Designing a nanobody against a Trm112 family protein

Target, a Trm112 family protein from Nitrosarchaeum sp.: MNKTLIDILACPIDKNHPLELYEIKEKNNVVSEGVLFCPKCSRFYPIIEEIPIMLPDELRNKEQEIEFLTNNKRNLPEKIITMANPWHL

Starting binder, a nanobody (VHH): EVQLVESGGGLVQPGGSLRLSCAASGFYDIFALESWVRQAPGKGLEWVSYILISGGFTNYADSVKGRFTISRDNSKNTLYLQMNSLRAEDTASYYCARHSFVVGGEEVWGQGTLVTVSS

This is the structural model for those sequences.
Amino acid sequence: MNKTLIDILACPIDKNHPLELYEIKEKNNVVSEGVLFCPKCSRFYPIIEEIPIMLPDELRNKEQEIEFLTNNKRNLPEKIITMANPWHL
Amino acid sequence: EVQLVESGGGLVQPGGSLRLSCAASGFYDIFALESWVRQAPGKGLEWVSYILISGGFTNYADSVKGRFTISRDNSKNTLYLQMNSLRAEDTASYYCARHSFVVGGEEVWGQGTLVTVSS
């Protein structure tokens, strides 16, 4: 994900802007792994292989996203890891 | 504003195939979700498949996995649904929809195209 996209992206659920960006990995000056976080509804959206996965709740894969949080527990703040919507560790 | 127009519906026998198209016109933005949603006669809406335009990430409802394939031609701004091994229960109006992730973006729906699977 190009970091300048934070200026134009909004929460798919409540349309809140701006979202908070948490970088985990960077390749070639782009975020390859990270999280977009909505401070209004506390939803998180993983960035995987440079793609922000901004799905509504009914289209999400809980098991895959729980695994994502587990794998990145040390690189993300508690408000995401233990308190985010729609689920957390 | 994006406008969506579906085409390719019709009457087909069980076991047959159809390809639906959804042509988008207006402003092109790759930060969006495009999906196929169907409504069988007398039923509610059922999502079928989606694609995240920017990454080509796709998913399917269990009822259509292995039979339907979603794809997109970005040069034509057109979404496709290849439907194989059609069954009577696939009879529905098929809608394409677009959900923008960009500030000020809207949810946009097409008018639908009817697919009838019948002997």

The site on the target is largely hydrophobic. Helices contribute Leu5, Ile8, Glu58 and Leu59, while loops contribute Leu9, Ala10, Pro12, Lys15, His17 and the stretch from Ile51 to Pro56. Every structure and binding outcome described here is computed rather than measured.

Residues are numbered sequentially along each chain, not by an antibody scheme. Each variant is built on, and compared with, the best design so far, called the template.

1. F101Y/V103L alters the binder's CDR3 loop. Phe101 rests on target Pro12 and Met54, Val103 rests on target Ile8 and His17, and their backbones hydrogen-bond to those of target Ala10 and Ile8, respectively. With both mutations, the binder is predicted to hold the target less firmly. The variant cannot be placed reliably on the target, so no contacts explain the loss, and either mutation could be responsible.

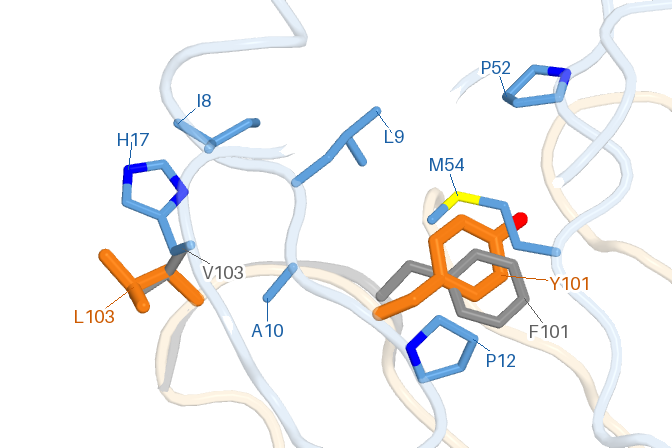
F101Y/V103L beside target Ile8, Ala10, Pro12, His17 and Met54, with old side chains in gray, new ones in orange and target residues in blue. Only one of the repeated predictions is pictured each time, with dashes for its possible hydrogen bonds; the text counts only contacts that most of the models share.

2. F31Y/Y50I changes Phe31 in CDR1, which lies against target Leu5, Ile8 and Leu9, and Tyr50 in CDR2, which covers target Leu55 and Leu59. Swapped into the template, the pair severely impairs predicted binding. The binding geometry is again uncertain. Adding a hydroxyl at one hydrophobic patch or removing a ring from the other could each be costly.

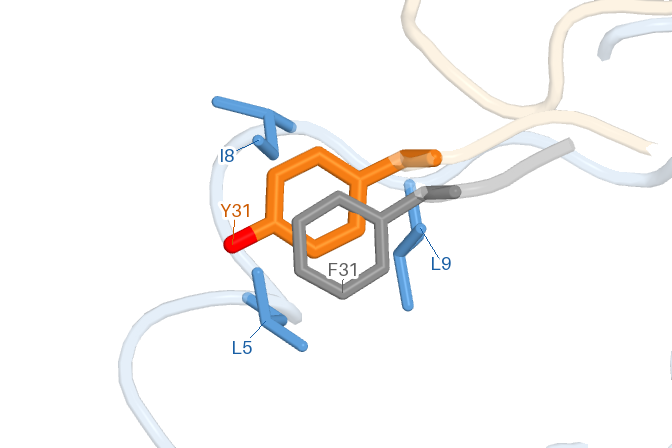
F31Y beside target Leu5, Ile8 and Leu9.

3. H99I replaces a CDR3 histidine that has no consistent contact with the target. The predicted verdict is a gain, and this variant becomes the template. Ile99 only grazes target Pro12, Lys15 and Pro56, so direct contact explains little. A nonpolar side chain may suit the neighboring prolines better, or its branching may steady the loop.

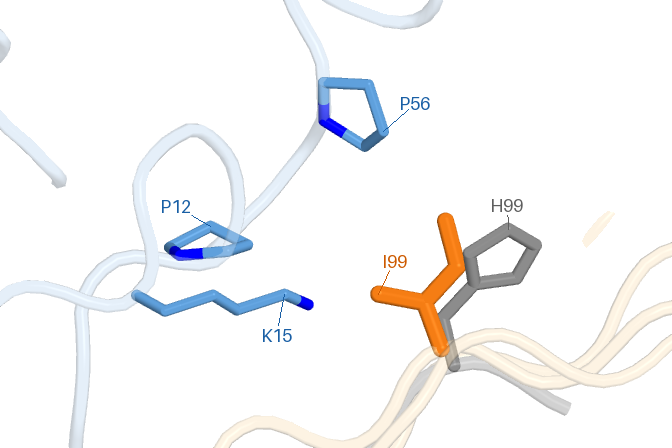
H99I near target Pro12, Lys15 and Pro56.

4. F101M puts a flexible side chain in place of the ring that meets target Pro12 and Met54. With this mutation, the binder is expected to grip the target less firmly. Met101 touches the same two residues and keeps the backbone bond to target Ala10. Since the partners are unchanged, the difference may lie in the broader, more rigid surface that a ring offers them.

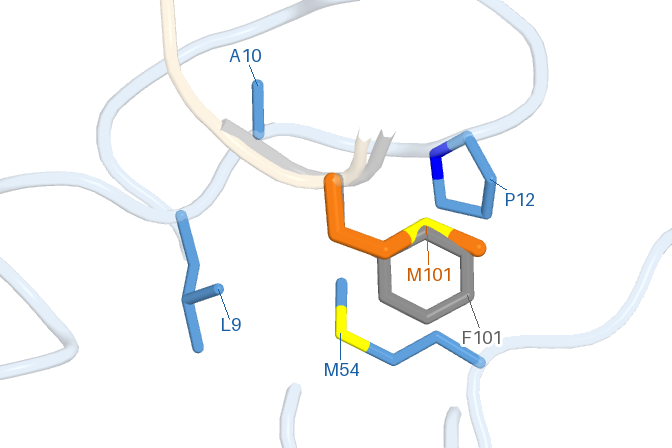
F101M with target Leu9, Ala10, Pro12 and Met54.

5. S54I/F101W changes Ser54 in CDR2, which has no regular partner on the target, and enlarges the ring that sits on target Pro12 and Met54. Introduced into the template, the pair boosts predicted binding, and both mutations are carried forward. Binder Ile54 reaches target Ile51. Trp101 keeps the bond to target Ala10, lies against target Pro52 and Met54, and hydrogen-bonds to the Met54 backbone, presumably through the indole NH that phenylalanine lacks. Binder Ile99 also settles onto target Pro56, while binder Leu52 leaves target Leu55. Extra buried surface and the new bond could both help, but their effects cannot be separated.

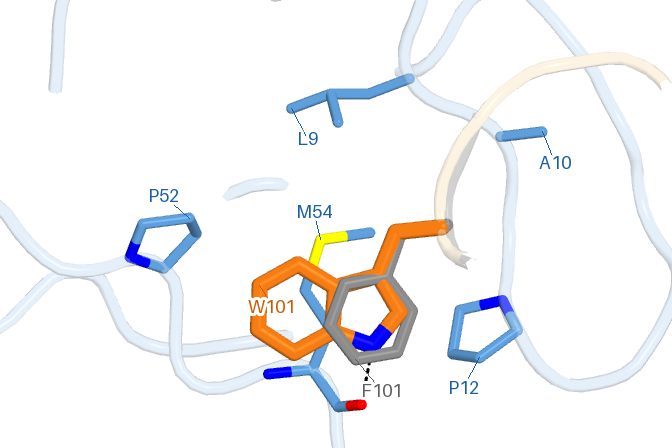
F101W among target Ala10, Pro12, Pro52 and Met54.

6. V103L, now alone, lengthens the side chain that touches target Ile8 and His17. The computed verdict is a loss. Leu103 keeps the backbone bond to Ile8 and still meets His17, but its side chain trades Ile8 for target Ala10. Valine probably fits better because it is compact and branches close to the backbone, which favors an extended chain suited to backbone pairing.

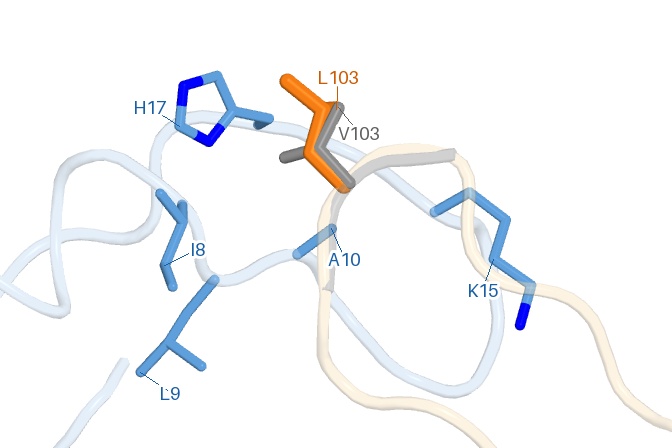
V103L beside target Ile8, Ala10 and His17.

7. W101S/V103L removes the indole from target Pro52 and Met54 and again replaces the valine on target Ile8 and His17. With these mutations, the modelled binder holds the target less tightly. Both backbone-to-backbone bonds survive, but Ser101 loses Pro52 and the hydrogen bond to Met54, and the Leu103 side chain meets only His17. New contacts from binder Phe31 to target Leu9 and binder Ser100 to target Lys15 apparently fail to compensate. Because V103L is unfavorable alone, the serine's share is unclear.

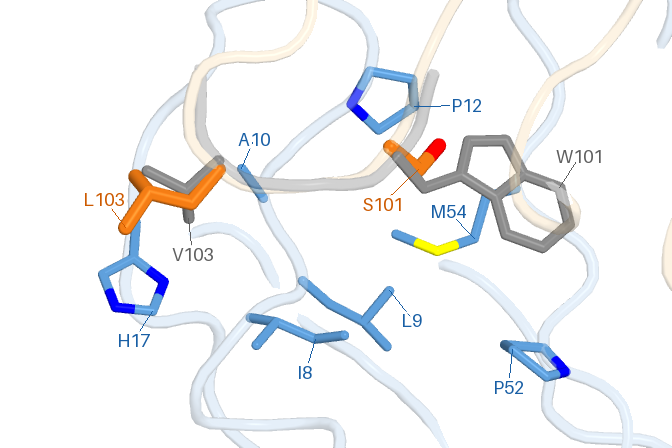
W101S/V103L with target Ile8, Ala10, His17, Pro52 and Met54.

8. Y50L exchanges the aromatic ring over target Leu55 and Leu59 for a smaller aliphatic group. Placed in the template, it sharply impairs computed binding. Leu50 still touches both leucines, and framework Trp47 gains target Glu58, while binder Ile54 loses target Ile51. These shifts hardly account for so large a drop. Tyrosine's reach and flat face may cover the patch in a way that leucine cannot.

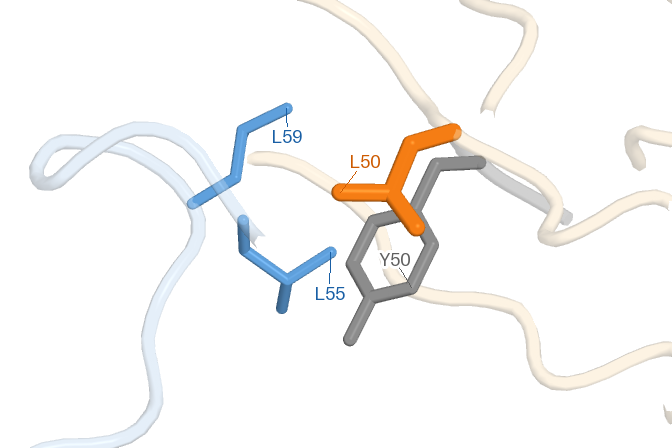
Y50L against target Leu55 and Leu59.

9. L33M changes a CDR1 leucine that rests on target Pro56. The predicted verdict is neutral, and the template keeps leucine. Met33 spreads across target Leu55, Pro56 and Leu59, but touching more residues need not improve binding. The cost of ordering a flexible methionine may cancel the benefit.

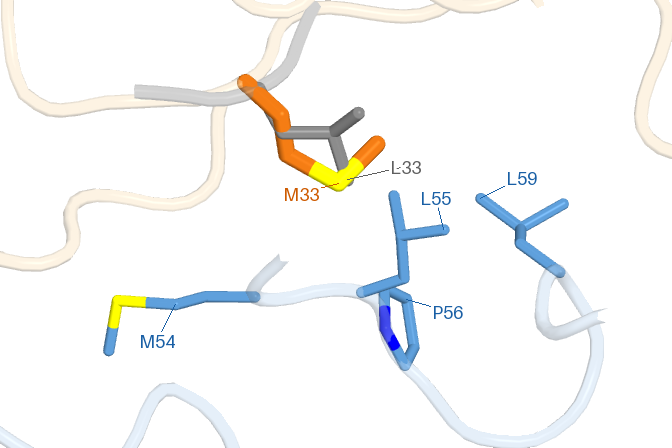
L33M near target Met54, Leu55, Pro56 and Leu59.

10. Y50M/W101M replaces two aromatic residues, the tyrosine on target Leu55 and Leu59 and the tryptophan on target Pro52 and Met54. With the two methionines, the binder is predicted to hold the target far less firmly. No dependable arrangement of the complex emerges, so the new contacts are unknown. Losing both rigid rings and the indole's hydrogen bond is a plausible cause.

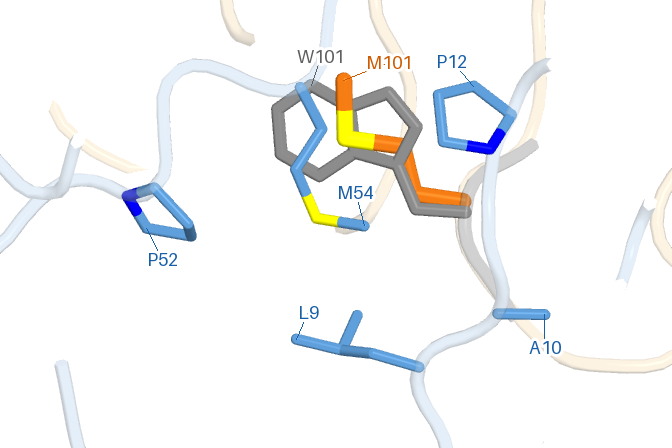
W101M among target Ala10, Pro12, Pro52 and Met54.

11. F31Y/E107D adds a hydroxyl to Phe31, which now touches target Leu5 and Ile8, and shortens Glu107 in CDR3, which has no lasting target contact. Swapped into the template, the pair strengthens predicted binding, and both mutations are kept. Tyr31 retains the same partners, while Asp107 forms a salt bridge with target Lys15. The backbone of binder Ser100 also bonds to Lys15, and binder Ile99 gains target Pro12, although binder Ile54 and Trp101 lose target Ile51 and Pro52, respectively. Securing the lysine is an appealing explanation, but neither mutation is tested alone. The tolerance for Tyr31 does suggest that Y50I was the main problem in variant 2.

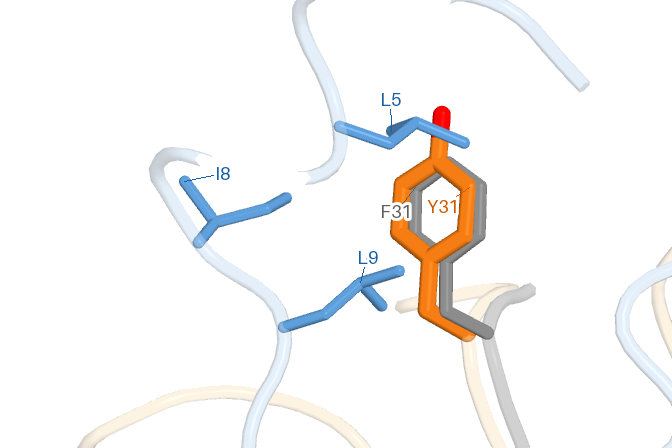
F31Y with target Leu5, Ile8 and Leu9.

12. L52E introduces a negative charge in CDR2, where binder Leu52 lies against target Ile53. The computed verdict is a large loss. Glu52 gives up Ile53 and only brushes target Ile51 and Pro52, while binder Leu33 picks up target Leu55. A carboxylate is costly to strip of water, and these nonpolar side chains probably offer it little in return.

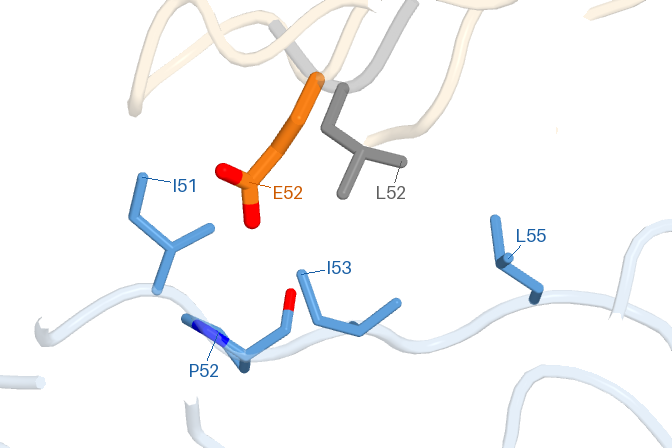
L52E beside target Ile51, Pro52, Ile53 and Leu55.

13. L33N/W101I replaces Leu33, now on target Pro56 and Leu59, and Trp101, which both touches and hydrogen-bonds to target Met54. With this pair, the binder's predicted hold is much weaker. Asn33 bonds to the Met54 backbone but abandons the leucine's nonpolar contacts. Ile101 meets target Leu9 and Met54 and keeps the backbone bond to target Ala10, but its side chain has no donor. Binder Ile99 loses target Pro12 and Pro56, though binder Leu52 regains target Leu55. The relocated hydrogen bond seems a poor exchange for the lost packing.

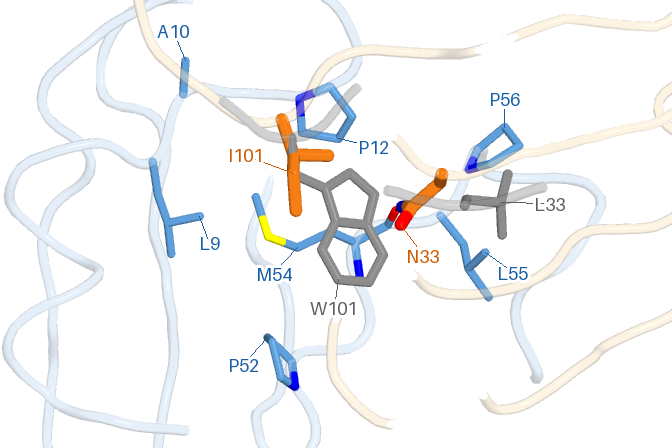
L33N/W101I with target Leu9, Ala10, Met54 and Pro56.

14. S100Y/V103W enlarges two CDR3 residues, the serine whose backbone bonds to target Lys15 and the valine on target Ile8 and His17. Brought into the template, the pair greatly impairs modelled binding. Both backbone bonds persist and binder Trp101 recovers target Pro52, but the Trp103 side chain misses Ile8, as leucine did. This fits a preference for a compact residue at 103, although Tyr100 may also contribute.

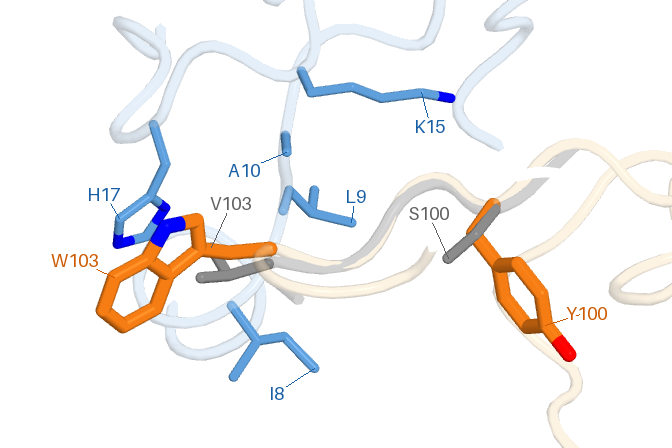
S100Y/V103W near target Ile8, Lys15 and His17.

15. Y50L returns in the current template, where Tyr50 still covers target Leu55 and Leu59. The predicted verdict is a large loss. Leu50 keeps both partners, binder Asn59 bonds to the backbone of target Leu59, and binder Trp101 touches target Pro52. However, binder Ile99 comes away from target Pro12 and Pro56, suggesting that the smaller residue changes how the nanobody sits.

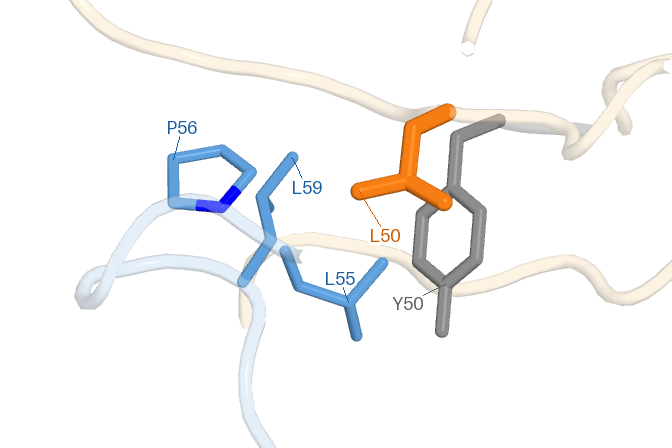
Y50L with target Leu55, Pro56 and Leu59.

16. Y50M offers target Leu55 and Leu59 an unbranched side chain in place of the tyrosine ring. With it, the binder is expected to hold the target far less firmly. Met50 reaches both leucines, binder Leu33 and Trp101 gain target Leu55 and Pro52, respectively, and binder Ile99 loses target Pro12. The contacts leave the size of the drop unexplained, but as with leucine, hydrophobicity alone appears unable to replace tyrosine.

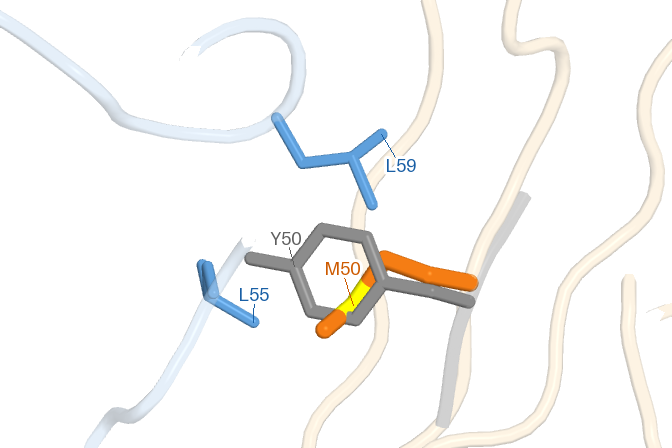
Y50M against target Leu55 and Leu59.

The best design overall is variant 11, which carries F31Y/S54I/H99I/F101W/E107D. It is predicted to bind far better than the starting nanobody, and its interface is modelled with confidence.

Final sequence: EVQLVESGGGLVQPGGSLRLSCAASGFYDIYALESWVRQAPGKGLEWVSYILIIGGFTNYADSVKGRFTISRDNSKNTLYLQMNSLRAEDTASYYCARISWVVGGEDVWGQGTLVTVSS

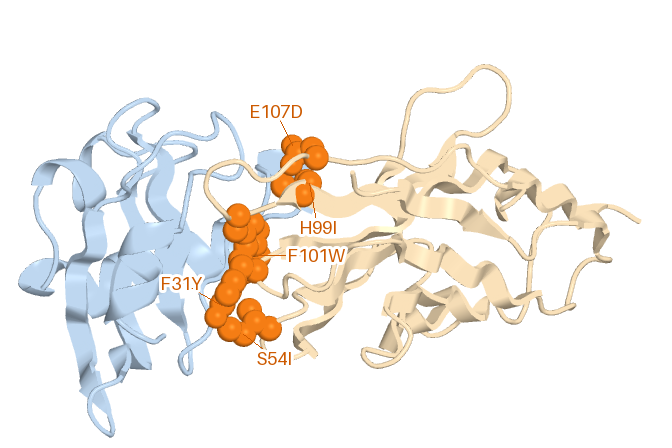
The whole final complex, with the target in pale blue, the binder in pale orange and side chains that differ from the start as orange spheres.

The predictions favor a binder that covers the target's hydrophobic surface while pairing CDR3 with its exposed backbone. Binder positions 101 and 103 make that pairing with target Ala10 and Ile8. Position 101 appears to suit a large aromatic residue, with tryptophan also bonding to target Met54, while 103 suits compact valine, which joins binder Val102 on target Ile8. Nearby, the favored design has nonpolar Ile99 against target Pro12 and Pro56, and uses Asp107 and the Ser100 backbone to hold target Lys15.

Outside CDR3, the clearest predicted preference is for tyrosine at binder position 50, over target Leu55 and Leu59, with binder Trp47 also on Leu59. Position 52 favors a nonpolar residue against target Ile53, position 33 accepts leucine or methionine on target Pro56, and position 31 presents an aromatic ring to target Leu5 and Ile8. The predictions argue against aliphatic replacements at 50, a negative charge at 52, nonaromatic residues at 101 and extra bulk at 103. Asparagine at 33 and tyrosine at 100 are also suspect, though each is tested only alongside another mutation.